A binder for the DNA-binding protein WhiA from a Clostridiales bacterium has to suit a chemically mixed surface. Along one target helix, leucine and valine lie among acidic and basic side chains, while another part of the site presents a proline-containing loop near several positive charges. The problem is to cover the nonpolar groups while leaving each polar group a partner or access to water.

The target sequence is: MAAMGIMEARLEKELNNKVNRRCNCDDANTSKVVEAAQEQLGVIRRLRELGMLDSLPDKLRQAALAREENPSASLSELAAMMEPPITKPAMNNRMKKLTELAKEAIQ

The starting design, an 85-residue minibinder with two main helices, is: HPLTPAEQRQRRIEKAQRQLRQLQQQLAEHRAVAAAREASMQPAAGRDPLWAEDLAINRAHDAETDRQYLDQMRMAQRLIRLLRQ

Predicted complex (target, then binder):
């Protein structure tokens, strides 16, 4: 009884946390999300100043413009705005490629 | 008035059953969204390796999300079984 009760309580708490936290997973570490968005905007501004936005592959340009138009959006929200829609990790990959291009241009 | 231990246990069972039904619905919705997303991308992915990269990333993410729902459903089912003992 006591050992089963401990297992039940642990399992129940873990289940509650996972089910209740699904909406909050995208909001984990809010300051880190804000910092990432600001870094991405800086990268995109740099590419714009260099006149490079028009030469980007269409899907990278689409991602850059979506971030500019939605500075406070999550990566999940931006990913859903793409045509066709993509996942958050795929959007993150596009942002990394934009950063790489900006770094190469600075050399 | 306070609930008896048996009434408390029954309420926990009912909550876990609601959580299981919620997870089943969310898994079905996830699978529908993932299938629609993949279908919208497949024409481009066949012609363009950059789109094939996005498709591979999407598939890995969607497969992991699928596994997470299935794991949570197994947890709910196990909890219900333990509470009924």
């Amino acid at each position: 009884m006591a050992a089963m009760g401990i297992m039940e309580a642990r399992l129940e708490k873990e289940l509650n946390n996972k089910v209740n936290r699904r909406c909050n997973c995208d909001d984990a570490n809010t300051s880190k999300v804000v910092e990432a968005a600001q870094e991405q905007l800086g990268v995109i501004r740099r590419l714009r100043e260099l006149g490079m936005l028009d030469s980007l592959p269409d899907k990278l340009r689409q991602a850059a413009l979506a971030r500019e138009e939605n500075p406070s959006a999550s990566l999940s929200e931006l990913a859903a705005m793409m045509e066709p829609p993509i996942t958050k990790p795929a959007m993150n990959n596009r942002m990394k490629k934009l950063t790489e291009l900006a770094k190469e241009a600075i050399q | 008035h306070p609930l008896t231990p048996a009434e408390q246990r029954q309420r926990r069972i009912e909550k876990a059953q609601r959580q299981l039904r919620q997870l089943q619905q969310q898994l079905a919705e996830h699978r529908a969204v993932a299938a629609a997303r993949e279908a919208s991308m497949q024409p481009a992915a066949g012609r363009d390796p950059l789109w094939a990269e996005d498709l591979a990333i999407n598939r890995a993410h969607d497969a992991e999300t699928d596994r997470q729902y299935l794991d949570q459903m197994r947890m709910a089912q196990r909890l219900i079984r333990l509470l009924r003992q």

All structures and outcomes here are computed predictions, and none comes from an experiment. Each variant is built from, and compared with, the best design so far, called the current lead.

## Variant 1: position 9

The first swap is R to Y at position 9, in the binder's first helix, where arginine forms a salt bridge with target E8. The variant ranks better and becomes the current lead. Tyrosine keeps the same partner through a hydrogen bond, while binder D54 loses its salt bridge to target K59. These contacts do not readily explain the gain.

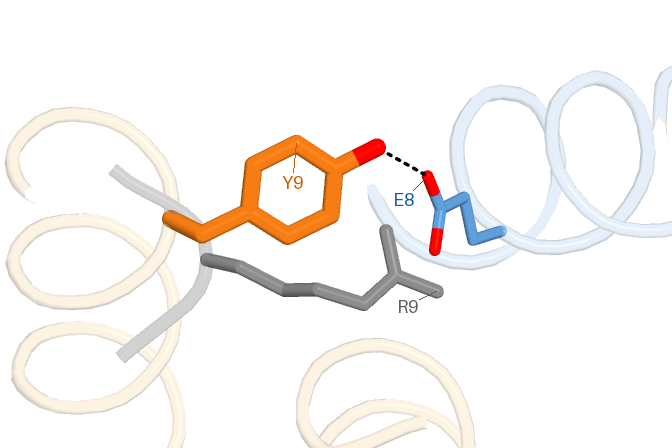
R to Y at position 9 beside target E8, with the old side chain gray, the new one orange and target residues blue. Dashes in these pictures mark polar contacts in a single prediction; a bond that most other predictions lack is treated as absent in the text.

## Variant 2: position 76

A to Q at position 76 enlarges a second-helix residue that rests against target L15. This is predicted to impair binding severely, and alanine stays. Glutamine still touches that leucine, but binder Q19 no longer does, and binder M75 parts from target K18. Although contacts appear elsewhere, a long polar side chain probably crowds a spot suited to a methyl group.

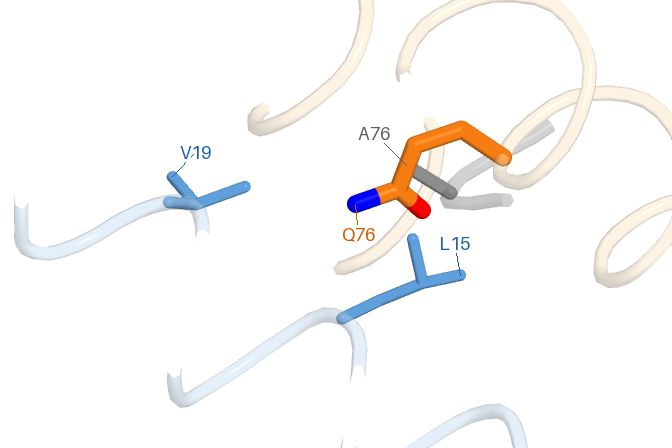
A to Q at position 76, with target L15 and V19.

## Variant 3: position 50

Early in the second helix, L to D at position 50 replaces a leucine lying against target K59, L60 and K97. The ranking hardly moves, so the current lead stands. Aspartate contacts only target K59, through packing and a backbone hydrogen bond, while binder W51 reaches target P84 and binder D54 regains target K59. These gains may offset the lost nonpolar contact.

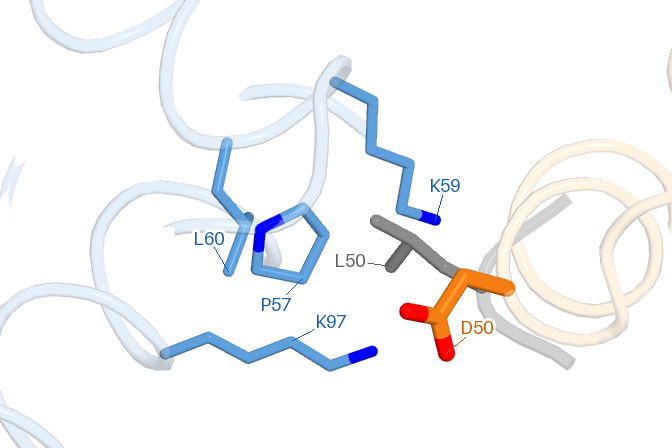
L to D at position 50, with target P57, K59, L60 and K97.

## Variant 4: positions 45 and 72

This variant combines A to V at position 45, which has no stable target contact, with Q to I at position 72, which touches target K18. Predicted binding is essentially unchanged, and neither swap is kept. Valine finds no partner, whereas isoleucine spans target K18 and R22, and binder Q22 and Q26 meet target C23. Added contacts evidently need not raise the ranking.

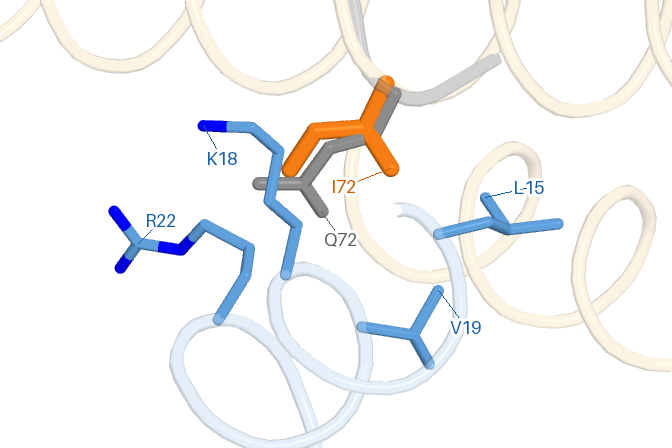
Q to I at position 72, with target L15, K18, V19 and R22.

## Variant 5: positions 40 and 60

S to A at position 40 alters a residue grazing target P84 and P85, and A to R at position 60 alters one with no lasting contact. The variant is expected to be a weaker binder and is set aside. The new alanine just brushes target P84, and the arginine engages nothing steadily. The contacts neither explain the decline nor show which swap causes it.

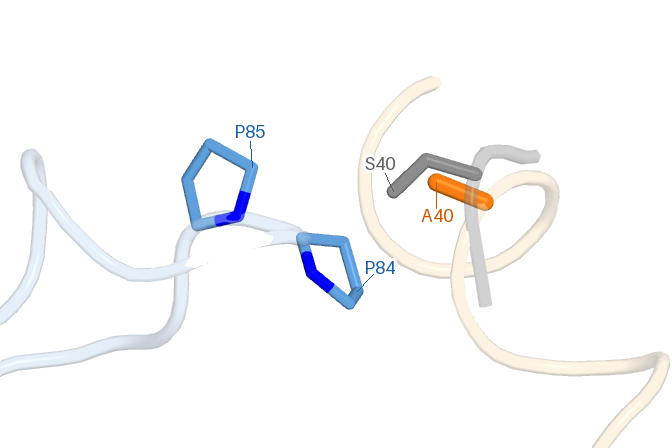
S to A at position 40, with target P84 and P85.

## Variant 6: positions 23 and 54

L to D at position 23 accompanies D to E at position 54. The leucine only skims target L15, while the original aspartate touches target I86 and A90 and pairs with target R94. The result ranks level with the current lead, which is retained. Binder D23 forms a salt bridge with target R22, and binder E54 preserves the one with target R94. Binder Q19, however, loses target L15 and N16, so gains and losses may cancel.

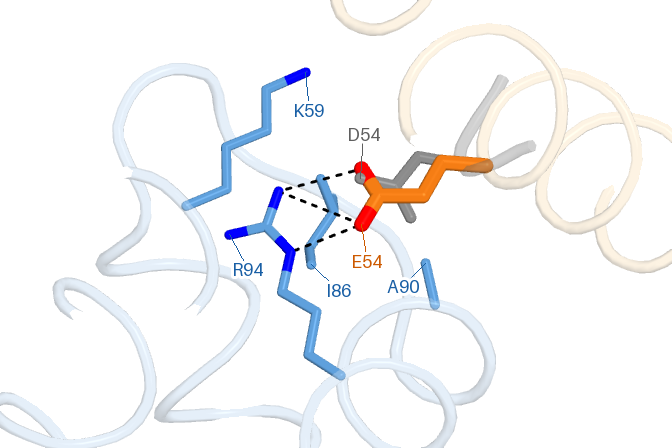
D to E at position 54, with target K59, I86, A90 and R94.

## Variant 7: position 51

W to Y at position 51 shrinks an aromatic side chain lying against target K59. Binding is predicted to stay about the same, and tryptophan remains. Tyrosine touches target K59 and P84, and binder E53 and D54 both gain salt bridges to that lysine. A single ring seems sufficient for this space.

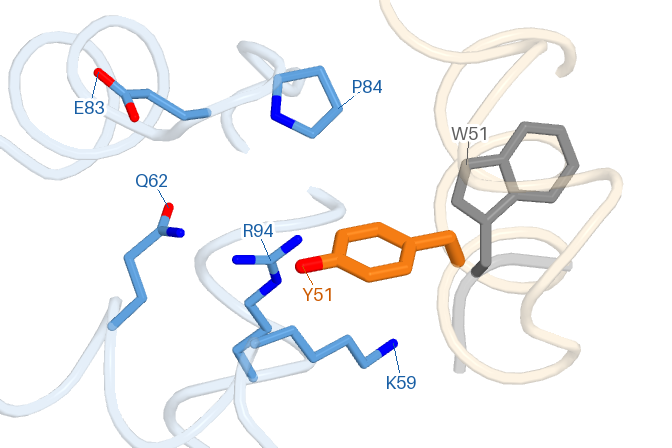
W to Y at position 51, with target K59, P84 and nearby residues.

## Variant 8: position 58

N to Y at position 58 replaces an asparagine that sits against target T87 and makes hydrogen bonds to it, including one to its backbone. The variant ranks far worse and is discarded. No reliable bound arrangement emerges, so new contacts cannot be described. A compact amide can donate and accept hydrogen bonds at close range, a geometry that the much longer tyrosine probably cannot reproduce.

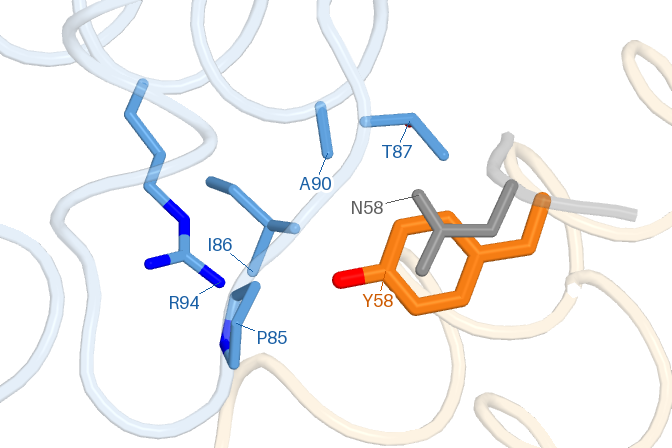
N to Y at position 58, with target T87 and surrounding residues.

## Variant 9: positions 50 and 72

L to D at position 50 now joins Q to I at position 72. In the current lead, the leucine contacts target K59, L60 and K97, and the glutamine contacts target K18. Together the swaps are predicted to improve binding, and both are carried forward.

Binder D50 makes a backbone hydrogen bond to target K59, and binder I72 lies against target K18 and R22. Binder Q22 and Q26 also pick up target C23. An acid plausibly suits the basic surroundings, and isoleucine can cover the hydrocarbon stems of lysine and arginine. Neither swap raised the ranking in its earlier variant, so the credit belongs to the pair.

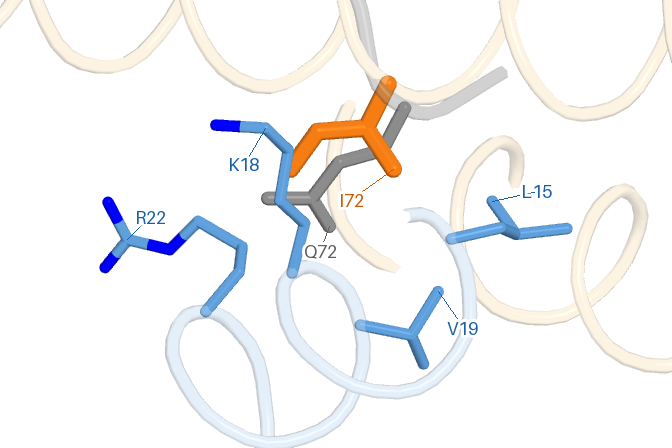
Q to I at position 72, shown among target L15, K18, V19 and R22.

## Variant 10: position 57

I to A at position 57 trims a side chain nestled against target P89, A90 and N93. The variant is predicted to bind more weakly, so isoleucine stays. Alanine scarcely reaches target T87 and A90, and binder E53 loses its hydrogen bond to target N93. The branched side chain likely fills space that a methyl group leaves open.

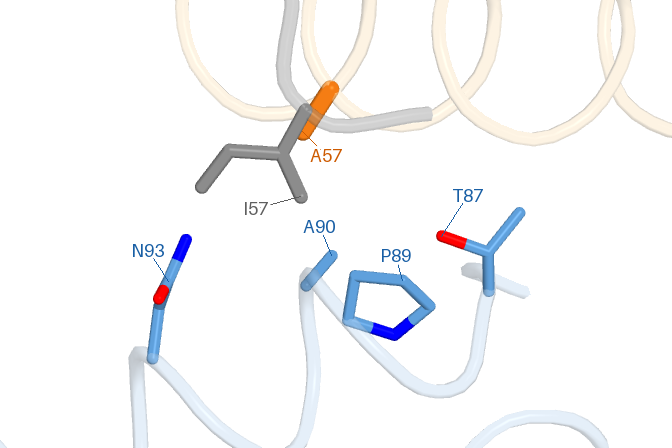
I to A at position 57, with target T87, P89, A90 and N93.

## Variant 11: positions 72 and 79

I to E at position 72 and L to T at position 79 make two nonpolar residues polar. The isoleucine touches target K18 and R22, and the leucine touches target L11 and E12. This pair ranks worse and is dropped. Glutamate gains a salt bridge with target R22, but threonine loses target L11, and binder Q22 and Q26 leave target C23. Lost packing may outweigh the new ion pair, though the swaps' separate effects are unknown.

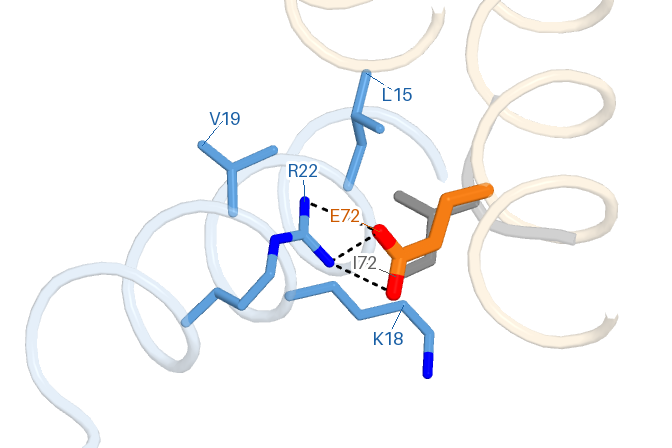
I to E at position 72, with target L15, K18, V19 and R22.

## Variant 12: positions 51 and 54

W to R at position 51 replaces the ring against target K59 and P84, while D to Y at position 54 replaces the acid paired with target K59 and R94. A much weaker binder is expected, and the current lead is unchanged. The binder shifts on the target: arginine has no steady partner, tyrosine meets target L41, and binder R37 leaves the target loop. Removing an acid and adding a base beside a positive patch is a plausible cause, but neither swap is isolated.

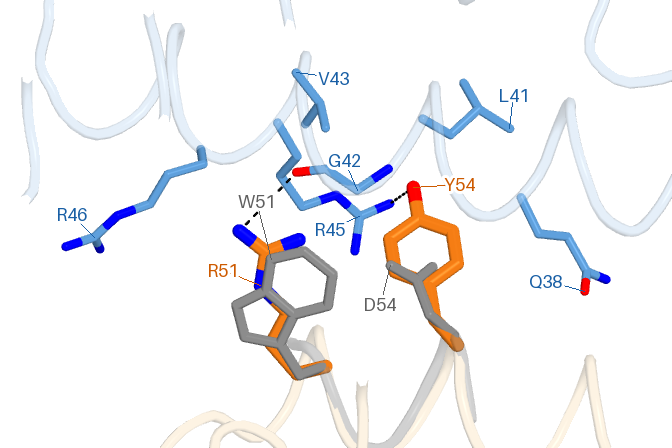
W to R at position 51 and D to Y at position 54, with the old binder overlaid on the new pose near target L41, R45 and R46.

## Variant 13: position 37

R to T at position 37 shortens a first-helix residue that runs along target P85, I86 and T87. The swap is predicted to impair binding greatly and is not kept. Threonine makes only glancing contact with target T87, and binder M41, E53 and I57 each lose a contact. Arginine's value here probably lies in its reach along the loop, since it forms no salt bridge with the target.

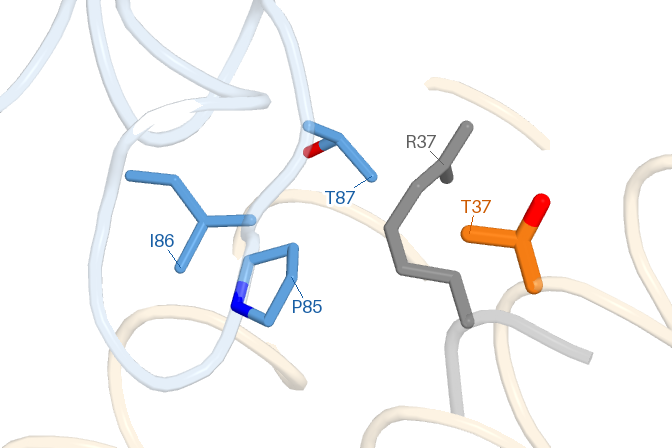
R to T at position 37, with target P85, I86 and T87.

## Variant 14: position 82

Near the binder's C-terminus, L to F at position 82 enlarges a residue lightly touching target M4, E8 and L11. The ranking is much the same, and leucine stays. Phenylalanine sits more fully against those same residues, which suggests that extra packing at this edge adds little.

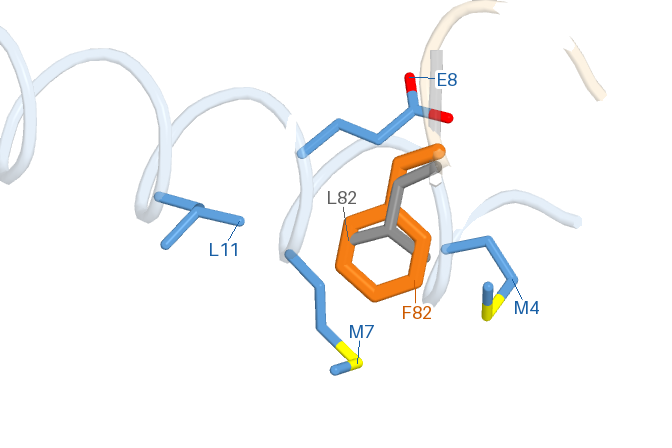
L to F at position 82, with target M4, M7, E8 and L11.

## Variant 15: position 68

Q to S at position 68 shortens a hydrogen-bonding partner of target R22. No appreciable change in binding is predicted, so glutamine is retained. Serine also forms a hydrogen bond to that arginine, and either polar group appears adequate.

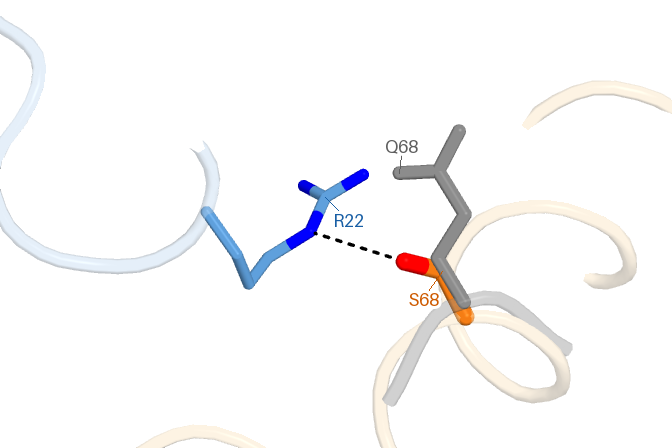
Q to S at position 68, with target R22.

## Variant 16: position 72

I to A at position 72 cuts back the side chain spanning target K18 and R22. The variant ranks alongside the current lead without replacing it. Alanine keeps only target K18. Binder Q22 and Q26 lose target C23, while binder Q22 and L23 settle against target V19. This rearrangement may compensate, and isoleucine's bulk appears dispensable.

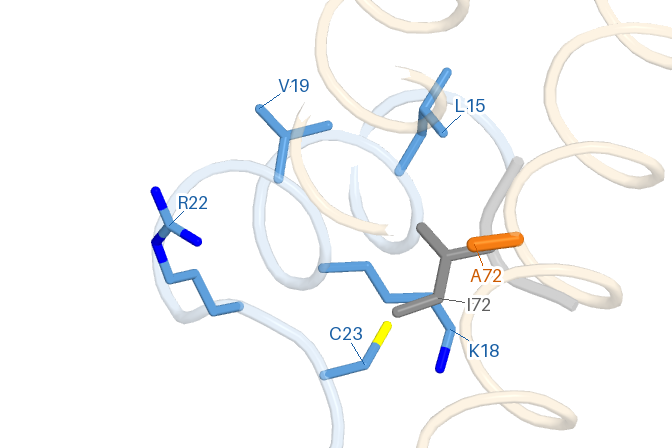
I to A at position 72, with target K18, V19, R22 and C23.

## Variant 17: positions 53 and 62

E to M at position 53 and D to L at position 62 remove two acids. The glutamate has a hydrogen bond to target N93 and a salt bridge to target K97, while the aspartate merely grazes target T87. The variant is predicted to bind far more weakly and is rejected. The binder moves, bringing methionine to target R45 and binder R37 from the loop to target V34 and E35. Leucine has no stable contact. Losing the glutamate's polar links is a likely cause, although position 62 may contribute.

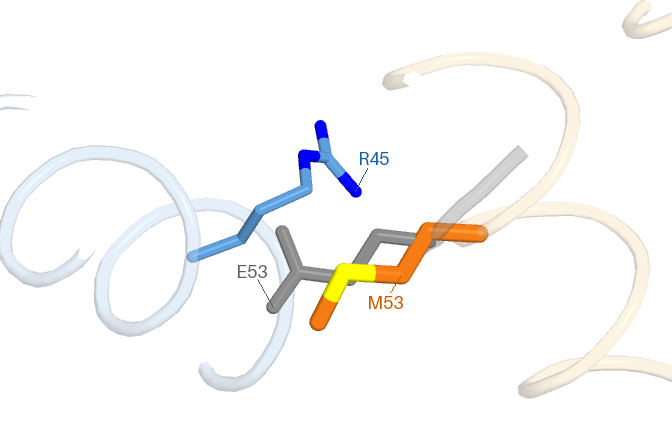
E to M at position 53, with the old binder overlaid on the new pose beside target R45.

## Variant 18: positions 43 and 51

P to A at position 43, which has no steady target contact, is paired with W to Y at position 51, which touches target K59 and P84. The variant is predicted to bind more tightly and becomes the current lead. Tyrosine keeps both partners, and the new alanine has none. Binder A44 now meets target P84, binder E53 pairs with target K59, and binder D54 touches target I86. Removing proline may let the nearby backbone adjust, but that swap is never tested alone.

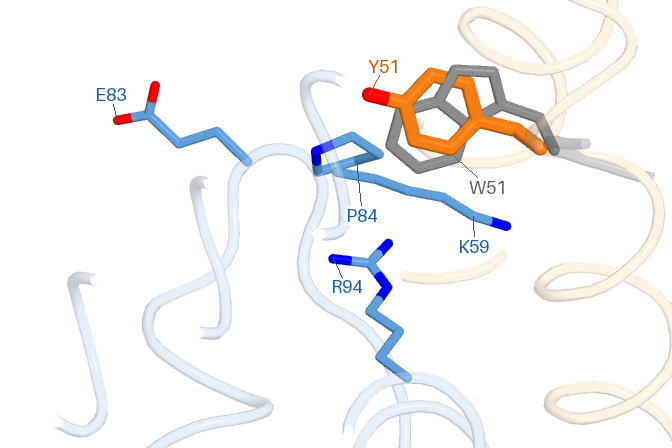
W to Y at position 51, with target K59, E83, P84 and R94.

## Variant 19: positions 9 and 71

Y to R at position 9 restores the starting residue where tyrosine hydrogen-bonds to target E8, and D to E at position 71 lengthens an acid with no lasting contact. The ranking holds about steady, and neither swap is adopted. Arginine re-forms its salt bridge with target E8, and glutamate just reaches target K18. Tyrosine's earlier advantage may depend on the surrounding sequence, or the second swap may mask its loss.

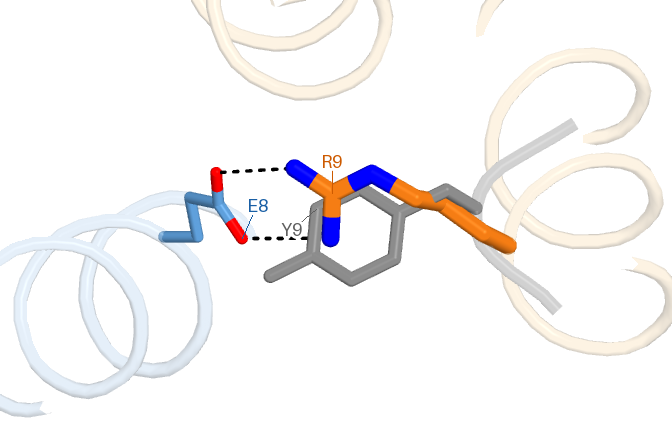
Y to R at position 9, with target E8.

## What the predictions favor

The best design overall is variant 18, which ranks far better than the start and has a confidently predicted interface. It carries R to Y at position 9, P to A at position 43, L to D at position 50, W to Y at position 51 and Q to I at position 72.

Its sequence is: HPLTPAEQYQRRIEKAQRQLRQLQQQLAEHRAVAAAREASMQAAAGRDPDYAEDLAINRAHDAETDRQYLDIMRMAQRLIRLLRQ

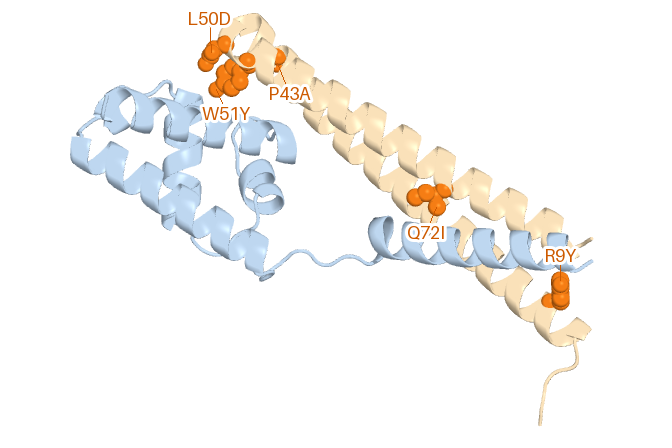
The final complex, with the target pale blue, the binder pale orange and side chains that differ from the start as orange spheres.

In and around the target loop, the predictions favor a long side chain such as arginine at binder position 37, a compact hydrogen-bonding amide at 58 and a substantial nonpolar residue at 57. Facing target K59, R94 and K97, they favor acids at binder positions 53 and 54 beside an aromatic ring at 51, although this evidence comes largely from paired swaps.

Along the target helix bearing L11 and L15, they favor a small residue at binder position 76 and probably a nonpolar one at 79. Binder positions 68, 72 and 82 tolerate some variation. Aspartate at 50 with isoleucine at 72, and alanine at 43 with tyrosine at 51, are best retained as pairs. The changes to avoid are added bulk at 58 or 76, shortening at 37 or 57, and removal of the acids that face the target's basic patch.